# Side-chain swaps in a minibinder against UPF0310 protein GR217_04295

The target is the bacterial UPF0310 protein GR217_04295.

Target sequence: MSRNWIAVASANHVRIGREAGFMQVCHGKAAPLRRSAPGDRVIYYSPTETFGGRDRLQAFTAIGMVEETDAYQMEIHPDFRPWRRDVAWWPAMETPIRPLLGRLSFTRGRASWGYQLRFGFFEIDKNDAELIAEAMLSTPEQFELPDRLRSSRKIARAPASASLTRPSSRGSARAIEPNFG

Starting binder sequence: MITEKEFRELLDEAIKYVKEKGKVSKEEFRKEVQKIFKSKGLKDKRDIDLIEEFFGWFLEYFKDESEDQ

The two are predicted to dock like this:
Amino acid sequence: MSRNWIAVASANHVRIGREAGFMQVCHGKAAPLRRSAPGDRVIYYSPTETFGGRDRLQAFTAIGMVEETDAYQMEIHPDFRPWRRDVAWWPAMETPIRPLLGRLSFTRGRASWGYQLRFGFFEIDKNDAELIAEAMLSTPEQFELPDRLRSSRKIARAPASASLTRPSSRGSARAIEPNFG
Amino acid sequence: MITEKEFRELLDEAIKYVKEKGKVSKEEFRKEVQKIFKSKGLKDKRDIDLIEEFFGWFLEYFKDESEDQ
């Protein structure tokens, strides 16, 4: 009964979330996150490397499973309190979408294949999710499997209003979640 | 590298700019952020890219709020 989701953000956004163990979608809204449930699979698509970037990265940049926690609000600033949800991100390769365009049901046969990807968080069918997962997980020699098993404690990432990515408490080094110190 | 205090000061400045202007395009915001970077002497590319990412998050977040005004 697990569902499969595409989330859309720049690759740099995604890498911050991968390091810290969260997803943030649709400009930090709670409602899209509440559509997901623990055990759901989430796949990030990144059109660009950075926010507002001019490059065409056009790649899947993270894949993981929604954890057994509720959505929570992170106070980055009193006027900037985006909602997040914890995700157990799997080791995976960033994988271009273009070789898959003819095989994914939400892109094949579409002249404007990018239209659906303008929605920041949407469900895909299981076959599409498996195609993407296979592509992202089939070349593991590039990722750090053993180091991922030493991941930071998720409870230790309690929402600290001063934390941008849940920074470390020990100087500039925390779990793998660097501090804006 | 940028400190947490420095980041907070930059974030405060950027937030004040957006709130004062009310309607800020992505291009206008990026120009103001780059101006702030220069005034603070920020040169590390990785810090700049990270900070710009967080500021972009805020701009889109604030756009949703401003529709209620």
């Amino acid at each position: 009964m697990s569902r499969n989701w595409i989330a859309v953000a720049s690759a740099n956004h995604v890498r911050i979330g991968r390091e810290a163990g969260f997803m943030q979608v649709c400009h930090g809204k709670a409602a899209p996150l509440r559509r997901s449930a623990p055990g759901d699979r989430v796949i990030y698509y990144s059109p660009t490397e950075t926010f507002g970037g001019r490059d065409r990265l056009q790649a899947f940049t993270a894949i993981g499973m929604v954890e057994e926690t509720d959505a929570y609000q992170m106070e980055i600033h009193p006027d900037f309190r985006p909602w997040r949800r914890d995700v157990a991100w799997w080791p995976a390769m960033e994988t271009p979408i273009r070789p898959l365009l003819g095989r994914l049901s939400f892109t094949r046969g579409r002249a404007s294949w990018g239209y659906q990807l303008r929605f920041g968080f949407f469900e895909i069918d299981k076959n599409d999710a498996e195609l993407i997962a296979e592509a992202m997980l089939s070349t593991p020699e590039q990722f750090e499997l053993p180091d991922r098993l030493r991941s930071s404690r998720k409870i230790a990432r309690a929402p600290a209003s001063a934390s941008l990515t849940r920074p470390s408490s020990r100087g500039s080094a925390r779990a793998i979640e660097p501090n804006f110190g | 590298m940028i400190t947490e205090k420095e980041f907070r000061e930059l974030l405060d400045e950027a937030i004040k700019y957006v709130k004062e202007k009310g309607k800020v395009s992505k291009e206008e915001f990026r120009k103001e952020v780059q101006k702030i970077f220069k005034s603070k002497g920020l040169k590390d590319k990785r810090d700049i890219d990270l900070i710009e990412e967080f500021f972009g998050w805020f701009l889109e977040y604030f756009k949703d709020e401003s529709e209620d005004q």

All structures here are predicted, and every verdict on binding is computed from their interfaces rather than measured.

## Round 1: F7L

The swap F7L leaves predicted binding about the same, so the starting design remains the incumbent. Phe7, in the binder's first helix, rests against the target's Leu164 and Phe180, whereas the smaller leucine keeps no steady contact. This suggests that the aromatic contact contributes little.

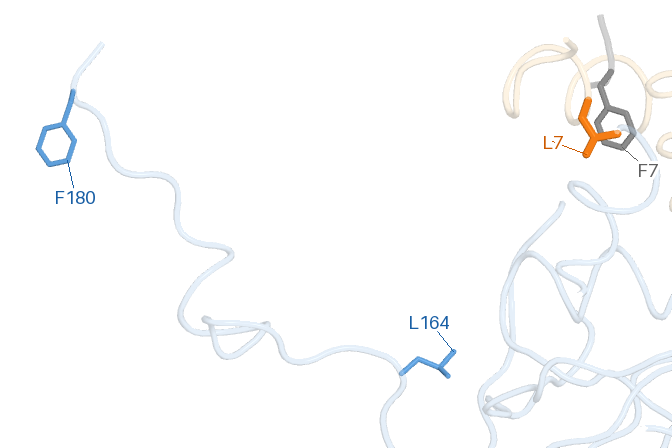
F7L beside target Leu164 and Phe180, with the old side chain in gray, the new one in orange and target residues in blue. Here and below, any dashes link polar atoms that lie close in one sampled model; the description keeps to bonds found in a majority of the models.

## Round 2: R30E, G56E, F58R

With R30E, G56E and F58R together, the binder is far less likely to bind, by the model. In the incumbent, Arg30 of helix 2 and Gly56 of helix 3 only graze target Phe51, while Phe58 packs against target Phe80. The variant cannot be placed with confidence. Putting charged replacements beside these aromatic residues may be costly, but no swap can be blamed individually.

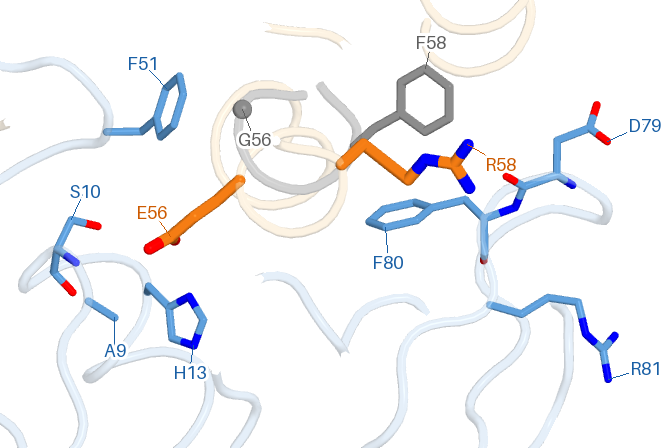
G56E and F58R laid onto the incumbent's pose, near target Phe51 and Phe80.

## Round 3: K5R

No appreciable change in affinity is expected from K5R. Neither lysine nor arginine at this helix 1 position contacts the target steadily, and the positive charge is preserved. The incumbent stays.

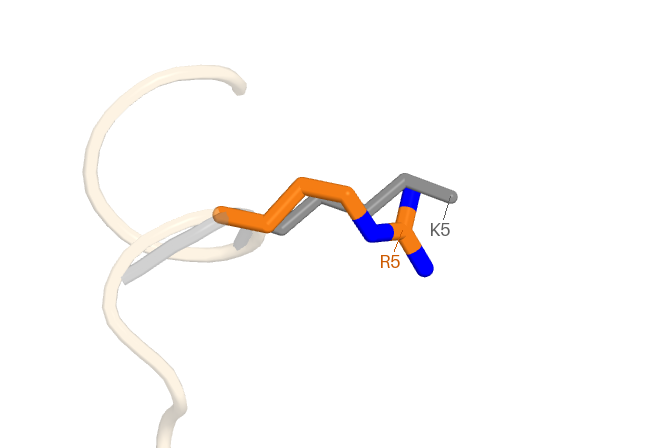
K5R with the old binder laid onto the new pose and no target residue close enough to draw.

## Round 4: E4I, E60K, Y61F

Combining E4I, E60K and Y61F is expected to reduce affinity sharply. Binder Glu4 only brushes target Phe180, but the other sites, both in helix 3, are well engaged. Glu60 lies against target His27 and Phe51, and Tyr61 against target Phe80, Arg81 and Pro82, with a hydrogen bond to the Arg81 backbone. The charge reversal or the missing tyrosine hydroxyl could be responsible, though the variant yields no reliable pose to inspect.

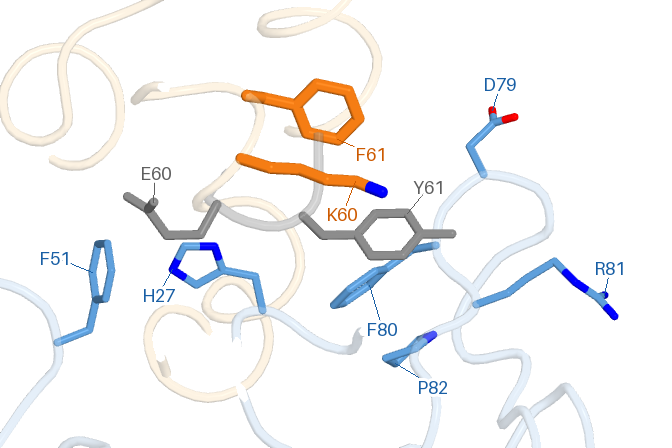
Y61F and E60K laid onto the incumbent's pose, near target His27, Phe51, Phe80 and Arg81.

## Round 5: F7W, L11F, E53Y

Predicted binding is much weaker after F7W, L11F and E53Y. Binder Phe7 packs on target Leu164 and Phe180, and Leu11 skims target Ile76 and His77. Glu53, in helix 3, hydrogen-bonds to target Ser10 and the Phe51 backbone while lying against Asn12, His13 and Phe51. A bulky tyrosine may fit this polar site poorly, but all the swaps add bulk, and the model settles on no dependable pose.

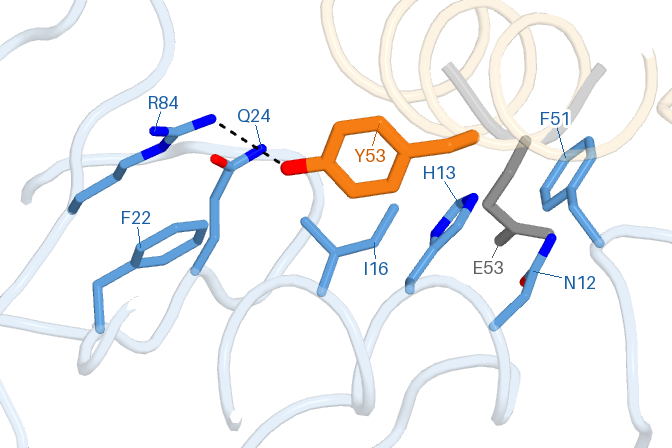
E53Y among target Asn12, His13, Ile16 and Phe51.

## Round 6: R8W, G56W, Y61V

The model finds the variant carrying R8W, G56W and Y61V far less likely to bind. Its tryptophans replace residues at the fringe of the interface: Arg8 near target Ile76 and Ser163, and Gly56 near target Phe51. Valine lacks both the ring and the hydroxyl that Tyr61 offers to target Phe80 and Arg81. As in round 4, replacing Tyr61 accompanies an uncertain pose, which hints at its importance without isolating it.

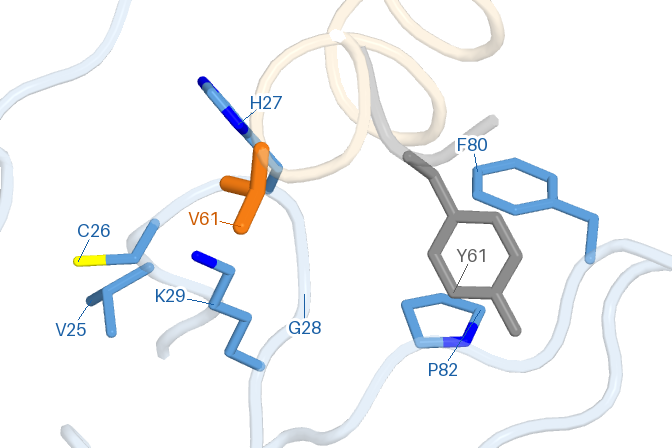
Y61V laid onto the incumbent's pose, near target His27, Phe80 and Pro82.

## Round 7: L50V

L50V makes little difference to predicted affinity and is not kept. Leu50, in helix 3, meets target Ile16 and Phe180, whereas the shorter valine holds no steady contact. Leucine's hydrophobic reach therefore seems dispensable.

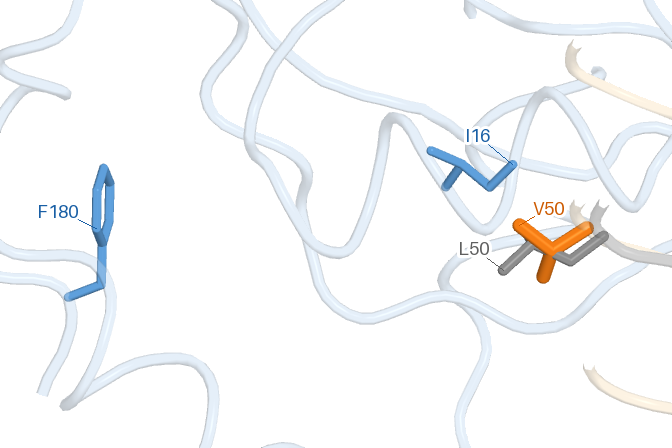
L50V near target Ile16 and Phe180.

## Round 8: I15F

The swap I15F is expected to reduce affinity. Binder Ile15, in helix 1, sits against target His77. Phenylalanine keeps that contact and also reaches target Phe80, but the binder shifts its pose. The ring may be too large for the original arrangement, so that the extra contact comes at the expense of overall fit.

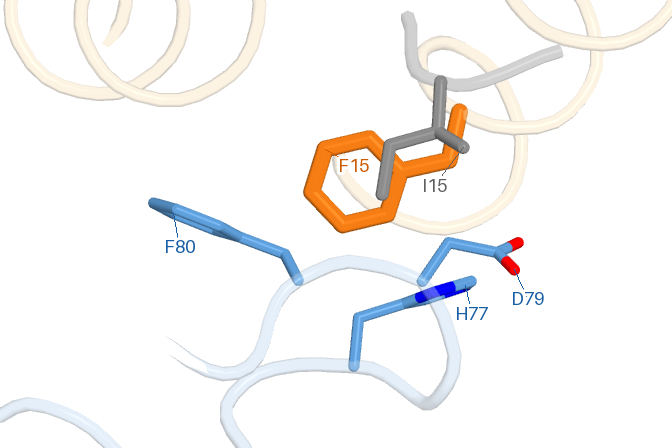
I15F beside target His77, Asp79 and Phe80.

## Round 9: E4L, R8W, W57K

Together, E4L, R8W and W57K make predicted binding far weaker. Binder Glu4 and Arg8 are peripheral, but Trp57 in helix 3 hydrogen-bonds to target His13 and nestles among His13, Ile16, Gln24 and Phe80. A flexible, charged lysine cannot reproduce that broad ring surface. W57K is thus the likeliest cause, although the variant has no trustworthy pose and shares R8W with round 6.

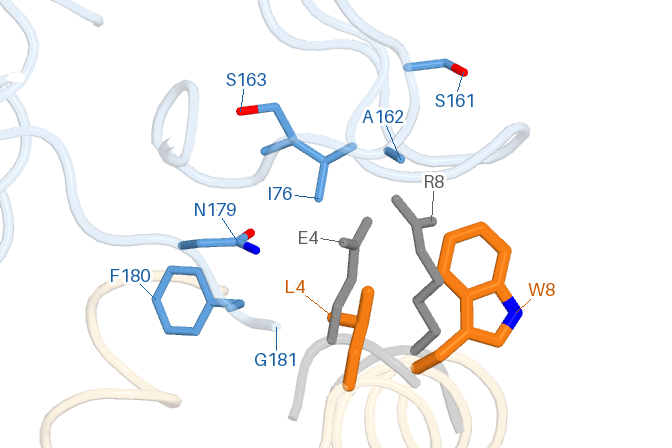
R8W and E4L laid onto the incumbent's pose, near target Ile76, Ser163 and Phe180.

## Round 10: D12L

With D12L alone, the binder is less likely to bind, by the model. Asp12, in helix 1, hydrogen-bonds to target His77, which a leucine side chain cannot do. The variant's placement becomes uncertain, suggesting that this polar contact helps to position the helix.

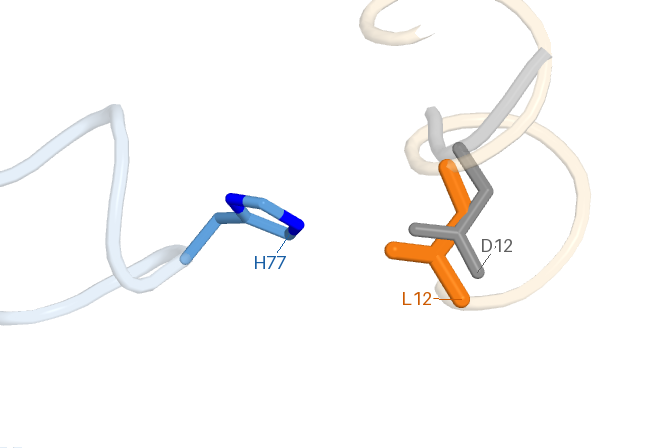
D12L beside target His77.

## Round 11: L11M

Predicted binding is essentially unchanged by L11M. Where binder Leu11 skims target Ile76 and His77, the longer methionine reaches target Phe80, and binder Trp57 gains a contact with Ile76. The added packing brings no evident advantage, and the incumbent stands.

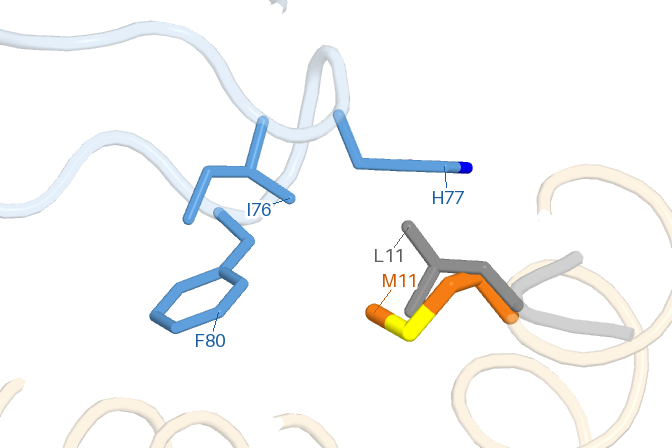
L11M near target Ile76, His77 and Phe80.

## Round 12: E4L

On its own, E4L is expected to leave affinity about where it was, and it is not adopted. Leucine near the start of helix 1 packs against target Phe180, which Glu4 only brushes. This neutral result points to the other swaps of round 9 as the more probable source of that loss.

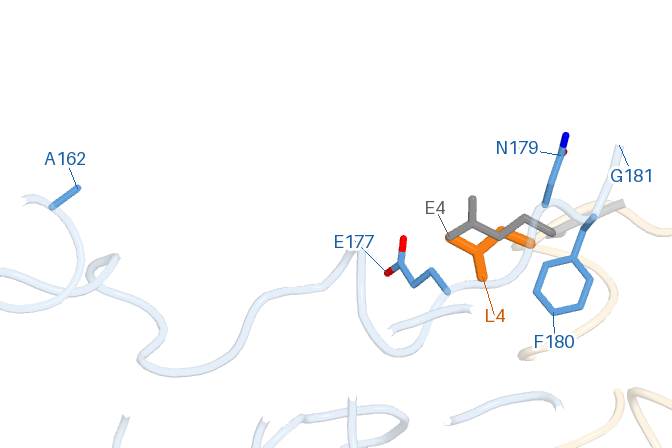
E4L near target Glu177, Asn179 and Phe180.

## Round 13: F54Y

F54Y is expected to enhance affinity, and the variant becomes the incumbent. Phe54, in helix 3, packs against target Ile16, Ile76 and Leu164. Tyrosine retains the isoleucine contacts but meets Glu177 and Pro178 in place of Leu164. Nearby, binder Asp49 gains a backbone hydrogen bond to target Asn12, while binder Glu53 bonds to Asn12 and packs against Ile16.

The new hydroxyl has no evident hydrogen-bond partner. The benefit may instead come from a closer seating of helix 3, with the ring preserving the hydrophobic packing.

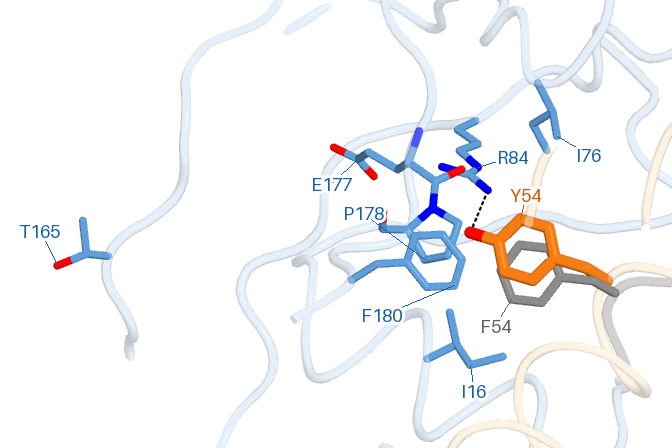
F54Y among target Ile16, Ile76, Glu177 and Pro178.

## Round 14: F7M

Against the new incumbent, F7M leaves predicted binding roughly level and is set aside. Binder Phe7 now lies on target Pro178 and Phe180. Methionine holds neither contact steadily, and the bond from binder Glu53 to target Asn12 also disappears. As in round 1, the ring at position 7 appears unnecessary.

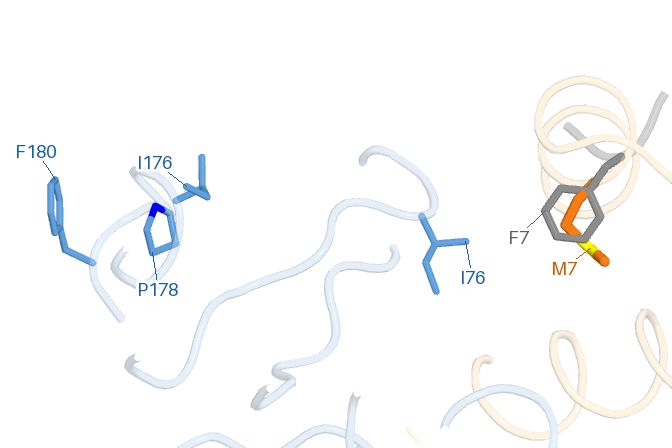
F7M near target Pro178 and Phe180.

## Round 15: R46K, L50T, F58Y

Predicted binding is stronger with R46K, L50T and F58Y, and all three helix 3 swaps are carried forward. Leu50 packs against target Ile16, Pro178 and Phe180; threonine gives up Pro178 but adds a hydrogen bond to target Arg15. Tyr58 preserves the contact of Phe58 with target Phe80. Lys46, replacing an arginine with no steady contact, comes close to the like charge of Arg15, ordinarily an unfavorable arrangement.

Elsewhere, binder Leu11 gains packing on target His77, and binder Asp47 and Ile51 on target Phe180. The threonine hydroxyl is a plausible contributor, since the similarly sized valine was neutral in round 7, but its effect is not isolated.

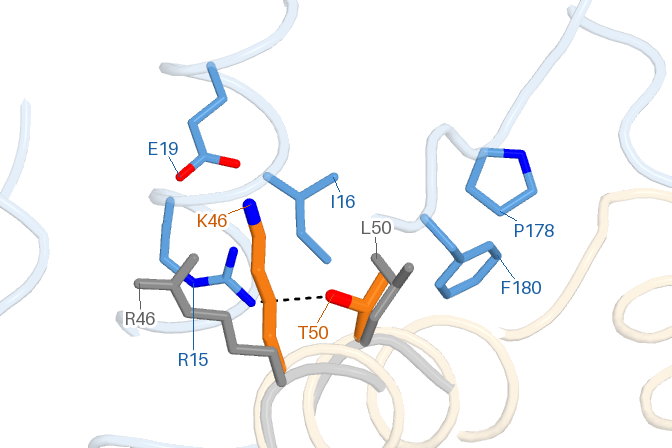
L50T and R46K near target Arg15, Ile16, Glu19 and Phe180.

## Round 16: G56M

G56M makes the design more likely to bind, by the model, and gives a new incumbent. Methionine packs against target Phe51, which glycine scarcely reaches. Binder Glu53 loses its packing and backbone hydrogen bond with Phe51, and binder Leu11 leaves target His77.

A flexible nonpolar chain may suit this aromatic surface well enough to outweigh those losses, and methionine generally favors a helix more than glycine does. Glutamate and tryptophan appeared here only alongside other swaps, so their own effects remain unknown.

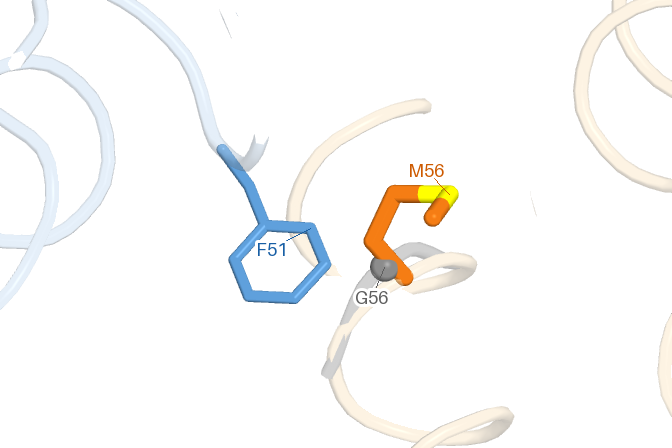
G56M beside target Phe51.

## Round 17: E4A, F7Y, E60T

A large reduction in affinity is expected from E4A, F7Y and E60T, so the incumbent is retained. Binder Ala4 grazes target Pro178 and Asn179, where Glu4 has no steady contact. Tyr7 adds target Phe180 to the Pro178 contact of Phe7, and Thr60 touches target His27 and Phe51 just as Glu60 does.

Binder Asp68, in a loop beyond helix 3, loses its salt bridge with target Lys29. Removing negative charge at position 60 may matter, as it might in round 4, but the contacts do not readily explain so large a drop.

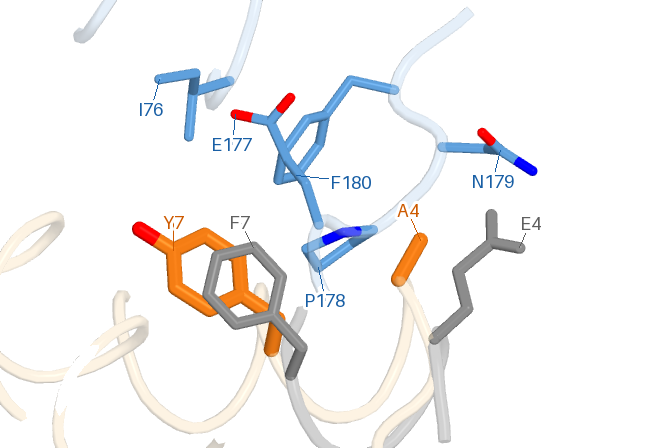
F7Y and E4A near target Ile76, Pro178, Asn179 and Phe180.

## The resulting design

The best design is that of round 16, carrying R46K, L50T, F54Y, G56M and F58Y. Its predicted binding is far stronger than that of the starting design, and its interface is modelled with confidence.

Final binder sequence: MITEKEFRELLDEAIKYVKEKGKVSKEEFRKEVQKIFKSKGLKDKKDIDTIEEYFMWYLEYFKDESEDQ

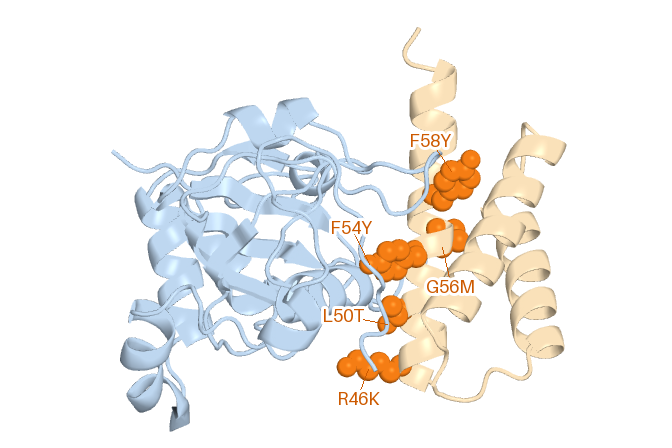
The final complex, with the target in pale blue, the binder in pale orange and the side chains that differ from the start as orange spheres.

## What the target wants from a binder

The predictions favor an interface carried mainly by binder helix 3, with aromatic residues at its center. Tyr54 covers target Ile16, Ile76 and Pro178, Trp57 engages His13, Ile16, Gln24 and Phe80, and Tyr58 and Tyr61 also meet Phe80. Beside them, Met56 supplies a flexible nonpolar chain for target Phe51. Only Tyr54 and Met56 have gains attributable to single swaps.

Around this center, the models favor polar partners. Binder Thr50 bonds to target Arg15, Glu53 to Ser10 and Asn12, and Asp64 to His27. Salt bridges join binder Lys19, Lys46 and Asp68 to target Asp79, Glu19 and Lys29, respectively. In helix 1, the target's His77 appears to prefer a hydrogen-bonding aspartate at position 12 and a compact isoleucine at position 15.

The predictions argue against leucine at binder position 12 and phenylalanine at 15. They also counsel caution in replacing Glu53, Trp57, Glu60 or Tyr61, or in putting a charge at position 58, although that evidence comes only from combined swaps. The single swaps at positions 4, 5, 7 and 11 hardly alter predicted affinity, even when they add packing.